The target is a HIT domain-containing protein from Actinomycetes: MATEEVKIDTTCVFCDIIAERAPATIVRAWPETIAITPIDPVTPGHVLVIPHTHVTDVAESPEVSARTMARAAELAAEHPAVNIITSRGKPATQSVFHLHLHVVPRVPGDGLLLPWTSRP

We start from this 91-residue minibinder: GELDEIERLLRESGADSKIAKKILKLIKKVAKGGKLSDEELEAYIGEDFSKAEMRLIFKVFKIAKKKGLNPELMKKYENKFLARYMKMNQQ

Here is the predicted structure of the unmutated complex.
């Protein structure tokens, strides 16, 4: 029997949200994952998909990342166009060191830039 | 009355009495439909609360919303405190 050890960080805001010690607007819940509305959504339908297990980023546990991506994909299927984005490290703008995937619905003219669409 | 549960929670929490009084004053004002000016809100949000004190504040907002004490404003201000808490967890 192989069970993944659940990591909990009592100082992490996403761990607090999962444990109901801090508030969030819940969009969807799974046994091992939660989807919440971010405080400042950039587009309608923007959500954060967050594993219950505390891993720092997408690289720490490929298995947790894979399960988290599977849940993000379920939400992405509800939109005709989506970017799924996760960041590792401060230079990539990671500010909460608990893995989270941004599901960002896109529409023509929404003004959001990607690394290859930069415009001054 | 309607704030008895919140007052009891604050007394039993072990929180610093200055912090507990600030939380209670905020909740009383919002429960009466009072809006905070930007300056007032910054005075509360800018307070150097510990993580434990922030979790206490979230419990207080949860009780106030459950009791129907101006839940739209409570949610608005709860979100402001949550934004502050998010910044406390940055490294």
């Amino acid at each position: 029997m192989a069970t993944e050890e659940v990591k909990i960080d009592t100082t992490c805001v996403f761990c607090d949200i999962i444990a109901e010690r801090a508030p969030a607007t819940i969009v969807r819940a799974w046994p091992e994952t939660i989807a919440i509305t971010p405080i400042d959504p950039v587009t309608p339908g923007h959500v954060l998909v967050i594993p219950h297990t505390h891993v720092t980023d997408v690289a720490e546990s490929p298995e947790v990342s894979a399960r988290t991506m599977a849940r993000a994909a379920e939400l992405a299927a509800e939109h005709p166009a989506v970017n799924i984005i996760t960041s590792r490290g401060k230079p990539a703008t990671q500010s909460v060191f608990h893995l989270h995937l941004h599901v960002v619905p896109r529409v023509p003219g929404d003004g959001l830039l990607l690394p290859w669409t930069s415009r001054p | 009355g309607e704030l008895d549960e919140i007052e009891r929670l604050l007394r039993e929490s072990g929180a610093d009495s200055k912090i507990a009084k600030k939380i209670l004053k905020l909740i009383k004002k919002v429960a009466k439909g009072g809006k905070l000016s930007d300056e007032e809100l910054e005075a509360y949000i800018g307070e150097d609360f510990s993580k434990a004190e922030m979790r206490l504040i979230f419990k207080v907002f949860k009780i106030a919303k459950k009791k129907g004490l101006n839940p739209e404003l409570m949610k608005k201000y709860e979100n402001k405190f949550l934004a502050r808490y998010m910044k406390m967890n940055q490294q």

The site runs along the target's D9 to P23, with a short helix carrying V13, F14 and D16, and takes in the loop residues I39 and S95. The binder faces it with its fourth and fifth helices. Every structure and binding effect here is a computed prediction, with no experiment behind it. Each design is built from the best one so far, the parent, and compared with it.

We begin with R55Y+N89W+Q91L, which is expected to reduce affinity sharply. In the parent, R55 forms a salt bridge with the target's D16, N89 hydrogen-bonds to the backbone of the target's V13, and Q91 only grazes the surface. The variant cannot be placed reliably, so we cannot divide the blame.

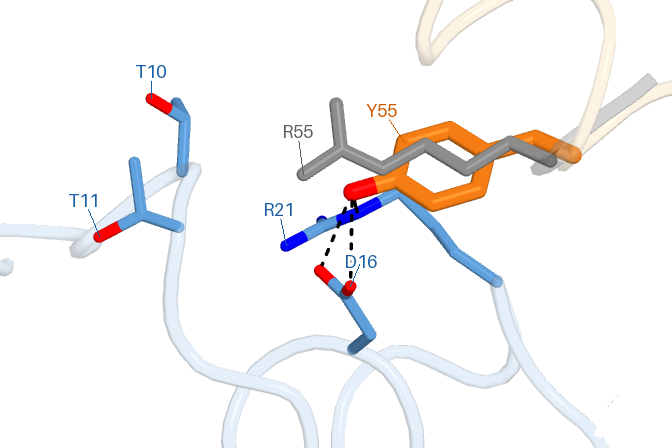
R55Y near the target's T10, T11, D16 and R21, with the old side chain gray, the new one orange and target residues blue. Dashes in these pictures mark polar contacts in a single prediction; some don't hold up in repeat predictions, and the text doesn't count them.

F58N is expected to reduce affinity greatly. The ring of F58, on the fourth helix, lies against the target's A22 and P23. A small polar amide probably cannot replace that nonpolar cover, and the model finds no dependable binding mode.

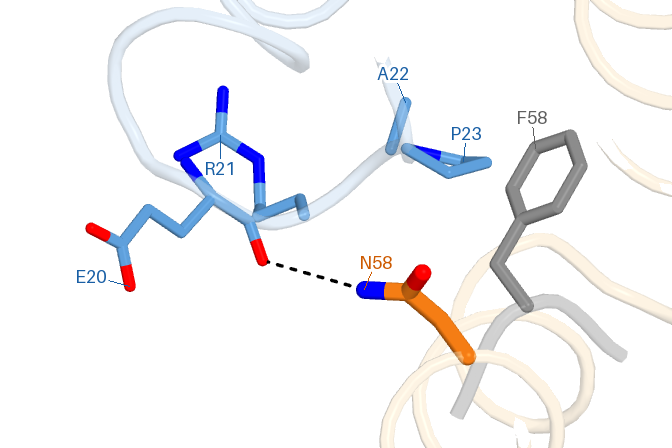
F58N beside the target's E20, R21, A22 and P23.

With E78M, we expect a large reduction in affinity. E78 touches the target's P23 from the fifth helix. Methionine might seem a natural neighbor for proline, yet the placement becomes uncertain; that contact does not explain why.

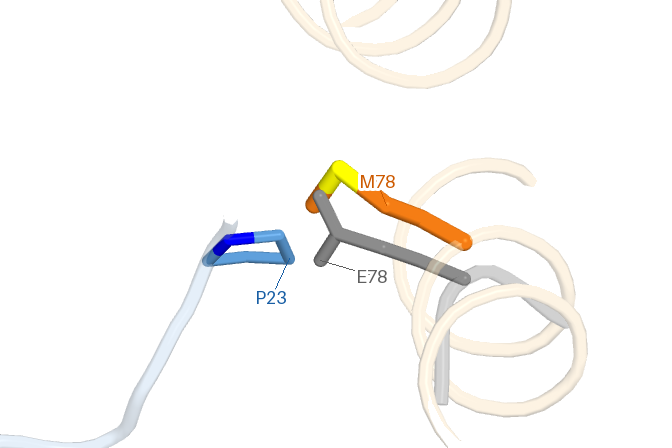
E78M beside the target's P23.

E2D+N79F is expected to enhance affinity. Position 2 has no lasting target contact before or after. N79 has none either, but F79 reaches the target's I39. That nonpolar pairing is the likely source of the gain, although the swaps are not tested separately. This design becomes the parent.

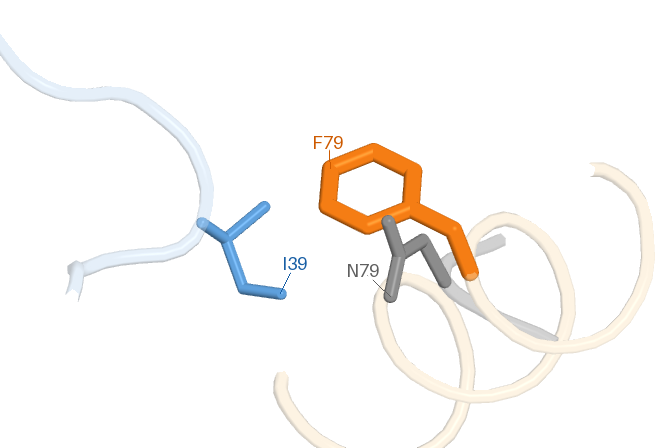
N79F beside the target's I39.

For L82A+A83L+N89S, the expectation is greatly reduced affinity. In the parent's fifth helix, L82 spans the target's P23 and I39, A83 skims I39, and N89 meets V13. Shrinking the leucine could leave a gap, but with three swaps and no trustworthy complex, that remains a guess.

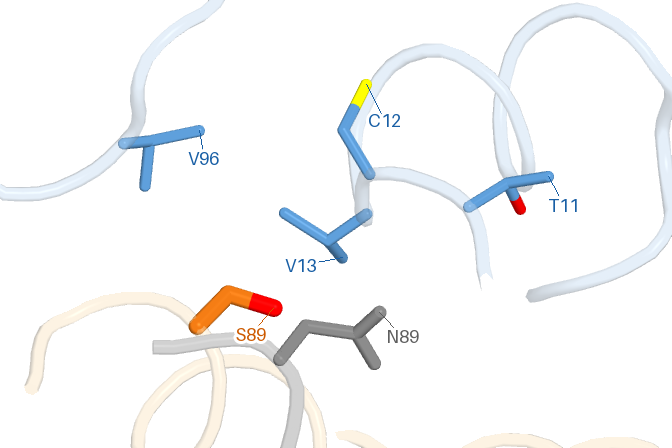
N89S near the target's T11, C12, V13 and V96.

A52Q+F58V+N89Y is expected to reduce affinity steeply. A52 makes only glancing contact with the target's D9, while F58 and N89 rest on the target's A22–P23 and V13, respectively. No reliable arrangement emerges. Losing the ring at 58 is a plausible cause, though either other swap could contribute.

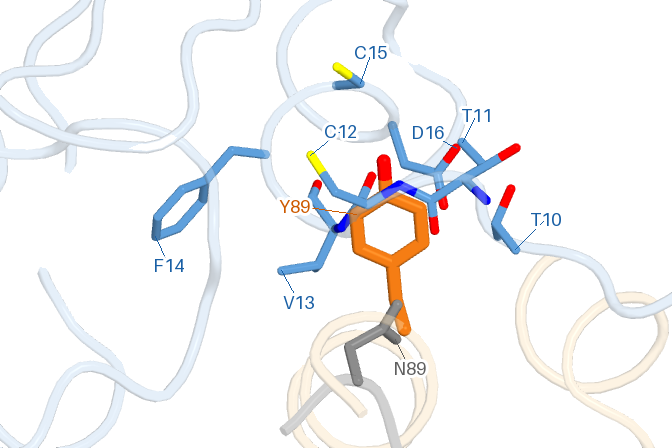
N89Y, laid onto the parent's pose, near the target's T10 through D16.

Now Y85R, which is expected to reduce affinity. Y85 lies against the target's V13, D16 and A22, and hydrogen-bonds to D16. Arginine keeps V13, forms a salt bridge with D16 and bonds to the T11 backbone. However, it gives up A22, and the binder's R55 loses close packing against the target's D16. Here the new polar contacts apparently do not repay those losses.

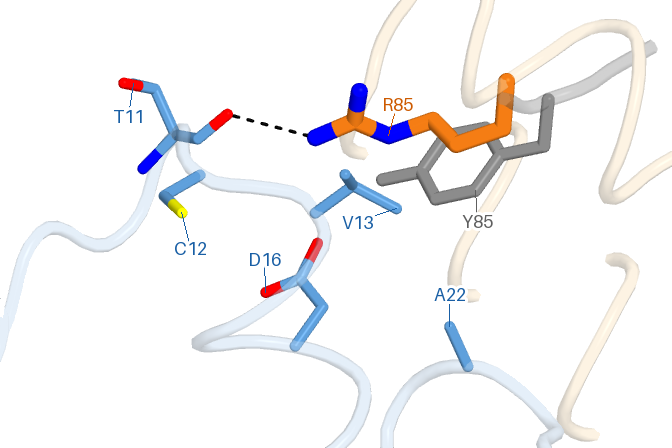
Y85R among the target's T11, C12, V13, D16 and A22.

Reduced affinity is the expectation for K51L. From the fourth helix, K51 hydrogen-bonds to the backbone of the target's D9 and T11. Leucine touches T11, but its side chain cannot donate those bonds, which probably accounts for the drop. The binder's R55 again loses its snug fit against the target's D16.

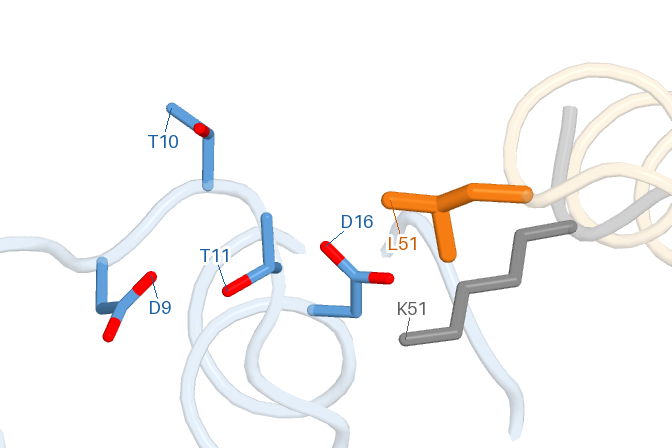
K51L near the target's D9, T10, T11 and D16.

L82V is expected to reduce affinity by a wide margin. Valine is still hydrophobic, but shorter and less comfortable in a helix. It may fail to span the target's P23 and I39 as leucine does; the prediction no longer settles on a placement.

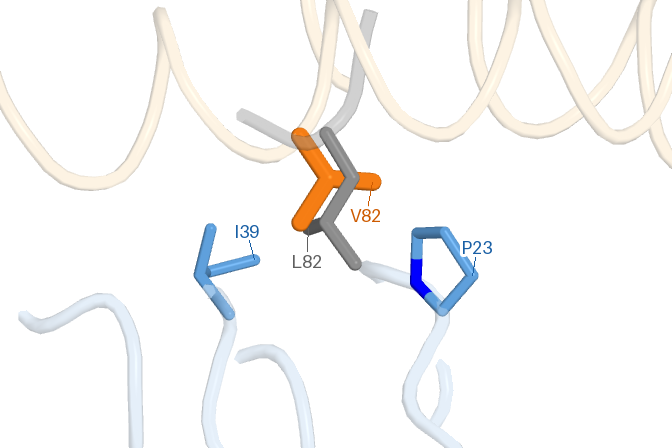
L82V beside the target's P23 and I39.

We expect K51I+F79D+N89V to reduce affinity. I51 loses the lysine's backbone bonds and all lasting contact with the target. D79 hardly reaches the target's I39, while V89 keeps V13 and adds T11. The losses at binder positions 51 and 79 seem to outweigh that addition.

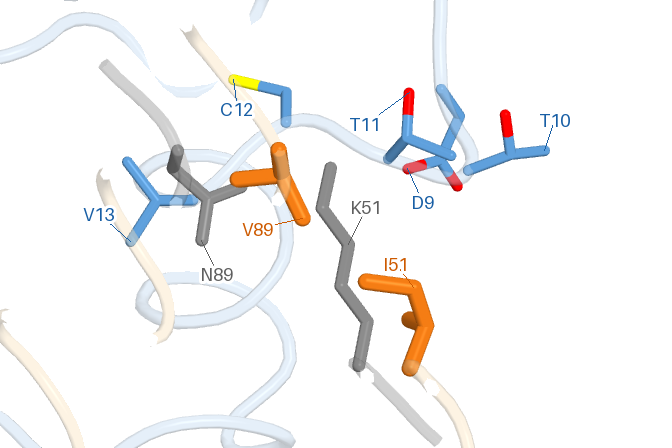
N89V and K51I along the target's D9 through V13.

Q91N, at the binder's tail, is expected to reduce affinity. In this parent, Q91 touches the target's F97 and makes a backbone-to-backbone hydrogen bond with S95. Asparagine retains neither. Perhaps the longer side chain holds the tail where that bond can form.

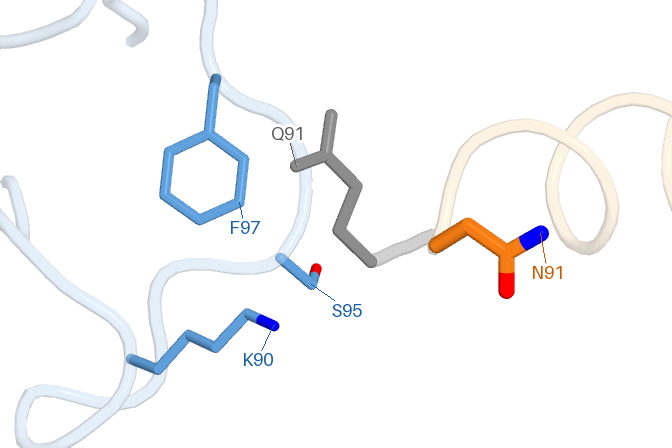
Q91N near the target's K90, S95 and F97.

R55Y alone is expected to reduce affinity severely. Despite the like charge of the target's R21 nearby, R55 in this parent forms salt bridges with both D9 and D16. Neutral tyrosine cannot do so, a likely reason the docking becomes unreliable.

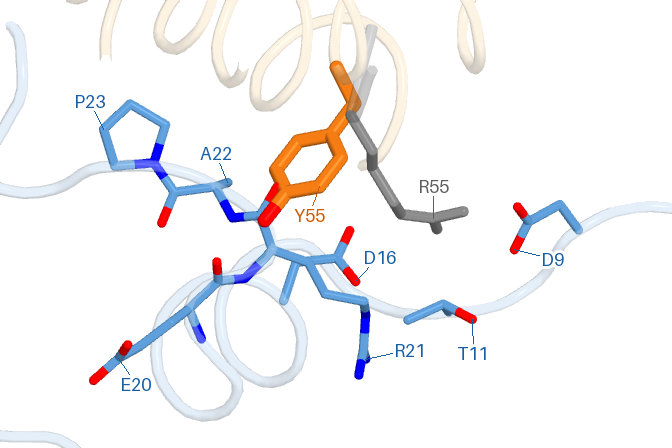
R55Y, laid onto the parent's pose, near the target's D9, T11, D16 and E20 through P23.

A large reduction in affinity is expected from F58Y. The ring that covers the target's A22 and P23 survives, gaining only a hydroxyl, yet the binder cannot be positioned with confidence. The spot may lack room for that group, or a partner for it.

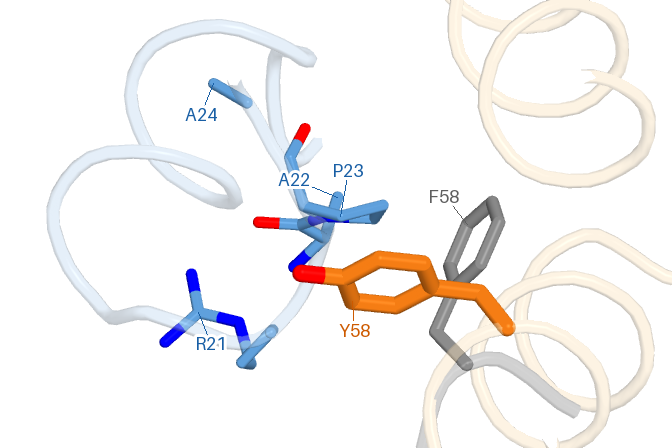
F58Y, laid onto the parent's pose, beside the target's R21, A22, P23 and A24.

M86Q is expected to reduce affinity drastically. M86 extends from the fifth helix to the target's V13 and I39. Glutamine has similar reach, but its polar tip presumably suits these hydrocarbon neighbors poorly, and the modelled complex becomes doubtful.

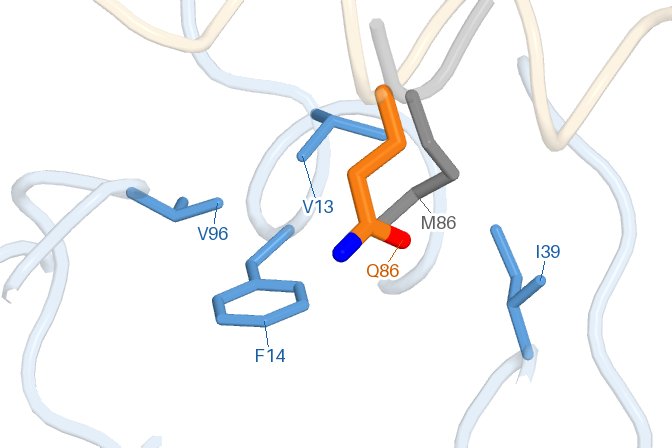
M86Q among the target's V13, F14, I39 and V96.

With Q90Y, affinity is expected to be reduced. Both glutamine and tyrosine at this tail position touch the target's S95. The ring finds no new partner, and the contacts leave the decline unexplained.

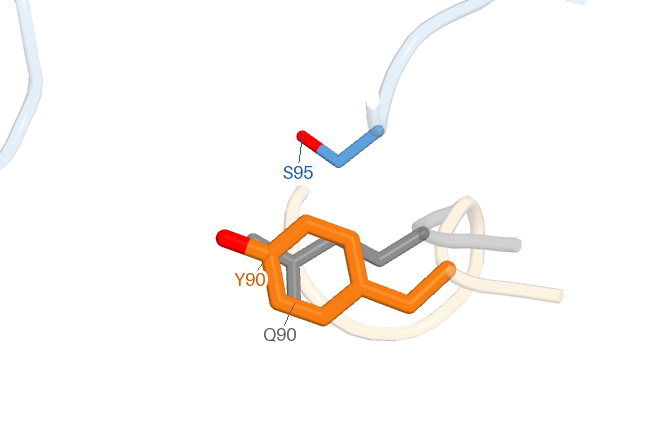
Q90Y beside the target's S95.

R55H+F58I+E78K is expected to reduce affinity heavily. It replaces the arginine that bridges the target's D9 and D16, removes the ring over A22 and P23, and reverses a charge beside P23. No convincing complex results, and any of these swaps could be responsible.

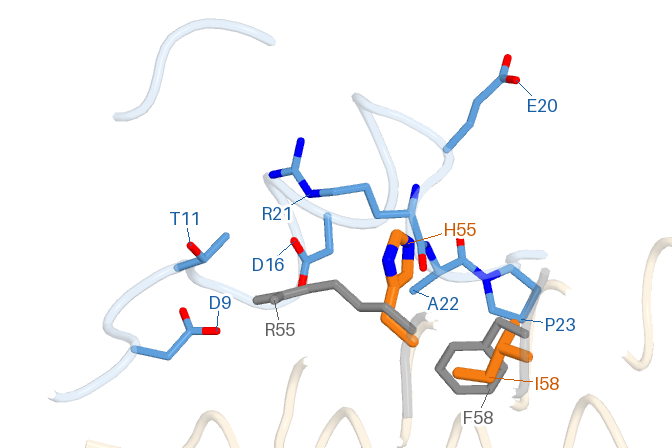
R55H and F58I, laid onto the parent's pose, near the target's D9, T11, D16 and E20 through P23.

D4S+Y85R+N89Q is expected to enhance affinity. Position 4 has no sustained target contact either way. R85 again trades the target's A22 for a salt bridge with D16 and a bond to the T11 backbone. Where N89 touched only the target's V13, the longer Q89 also reaches C12 and V96 and hydrogen-bonds to the V13 backbone.

Since Y85R alone scored below this same parent, Q89 is a plausible source of the gain. But it is not isolated, and the binder also shifts on the target, so the swaps may work together. All three carry forward in the new parent.

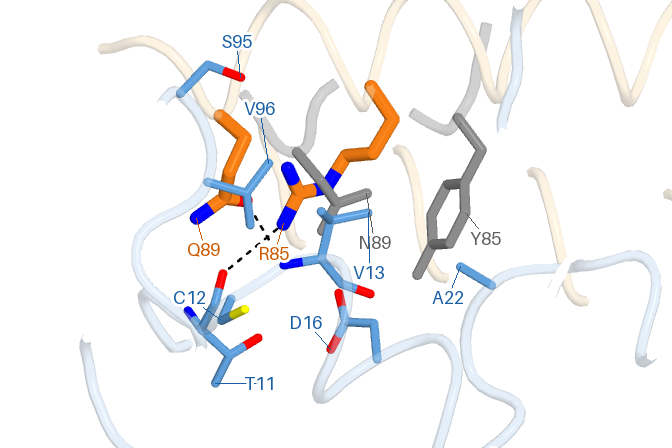
N89Q and Y85R among the target's T11, C12, V13, D16, A22, S95 and V96.

R8E is expected to leave affinity about unchanged. This position is on the binder's first helix, and neither side chain keeps contact with the target, which fits the indifference to charge. We keep the parent.

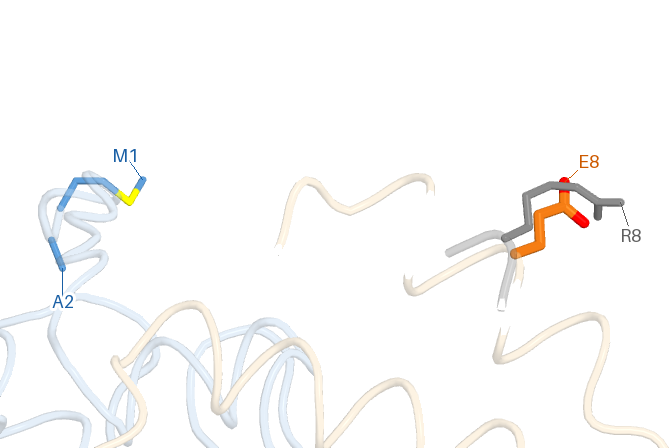
R8E with the target's M1 and A2.

For Q89E, we expect strongly enhanced affinity. Glutamate retains glutamine's contacts with the target's C12, V13 and V96, including the hydrogen bond to the V13 backbone. Elsewhere, the binder's K51 regains its contact and backbone bond with the target's D9. A carboxylate may accept the bond from V13 more strongly and steady the whole interface, though the contacts alone do not explain so large a gain. We keep this swap.

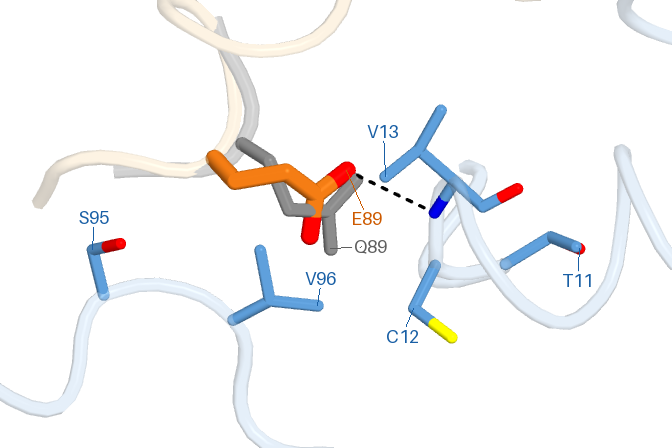
Q89E among the target's T11, C12, V13, S95 and V96.

That gives us the best design overall, E2D+D4S+N79F+Y85R+N89E relative to the start. Its interface is modelled with confidence, and it is expected to enhance affinity greatly over the starting binder.

Here is its sequence: GDLSEIERLLRESGADSKIAKKILKLIKKVAKGGKLSDEELEAYIGEDFSKAEMRLIFKVFKIAKKKGLNPELMKKYEFKFLARRMKMEQQ

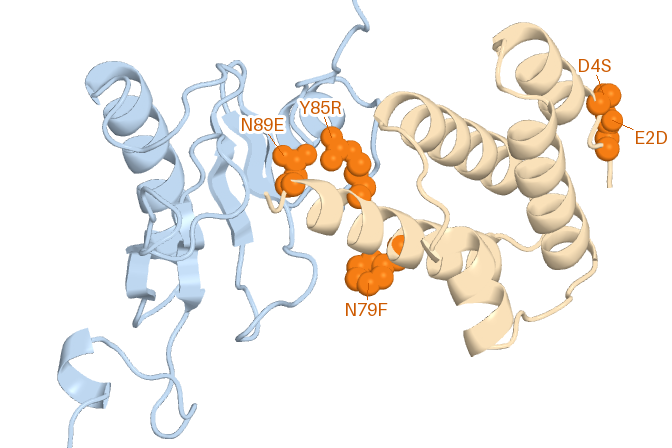
The whole final complex, with the target pale blue, the binder pale orange and side chains that differ from the start as orange spheres.

So what does this target want? The predictions favor a close-fitting nonpolar core: the binder's F58 over the target's A22 and P23, L82 across P23 and I39, M86 against V13, F14 and I39, and probably F79 on I39. They also favor keeping the binder's E78 beside the target's P23, for reasons that remain unclear.

Around that core, they favor long, charged side chains with specific partners. The binder's K51 bonds to the backbone of the target's D9 and T11, R55 pairs with D9 and D16, and E89 meets the V13 backbone while reaching C12 and V96. Arginine at binder position 85 fits the target's D16 and T11, but is favored only in combinations that include glutamine or glutamate at 89.

The predictions argue against trading away the binder's positive charges at 51 and 55, shortening L82, or putting polar groups at 58 and 86. Even one added hydroxyl on F58 carries a large predicted cost.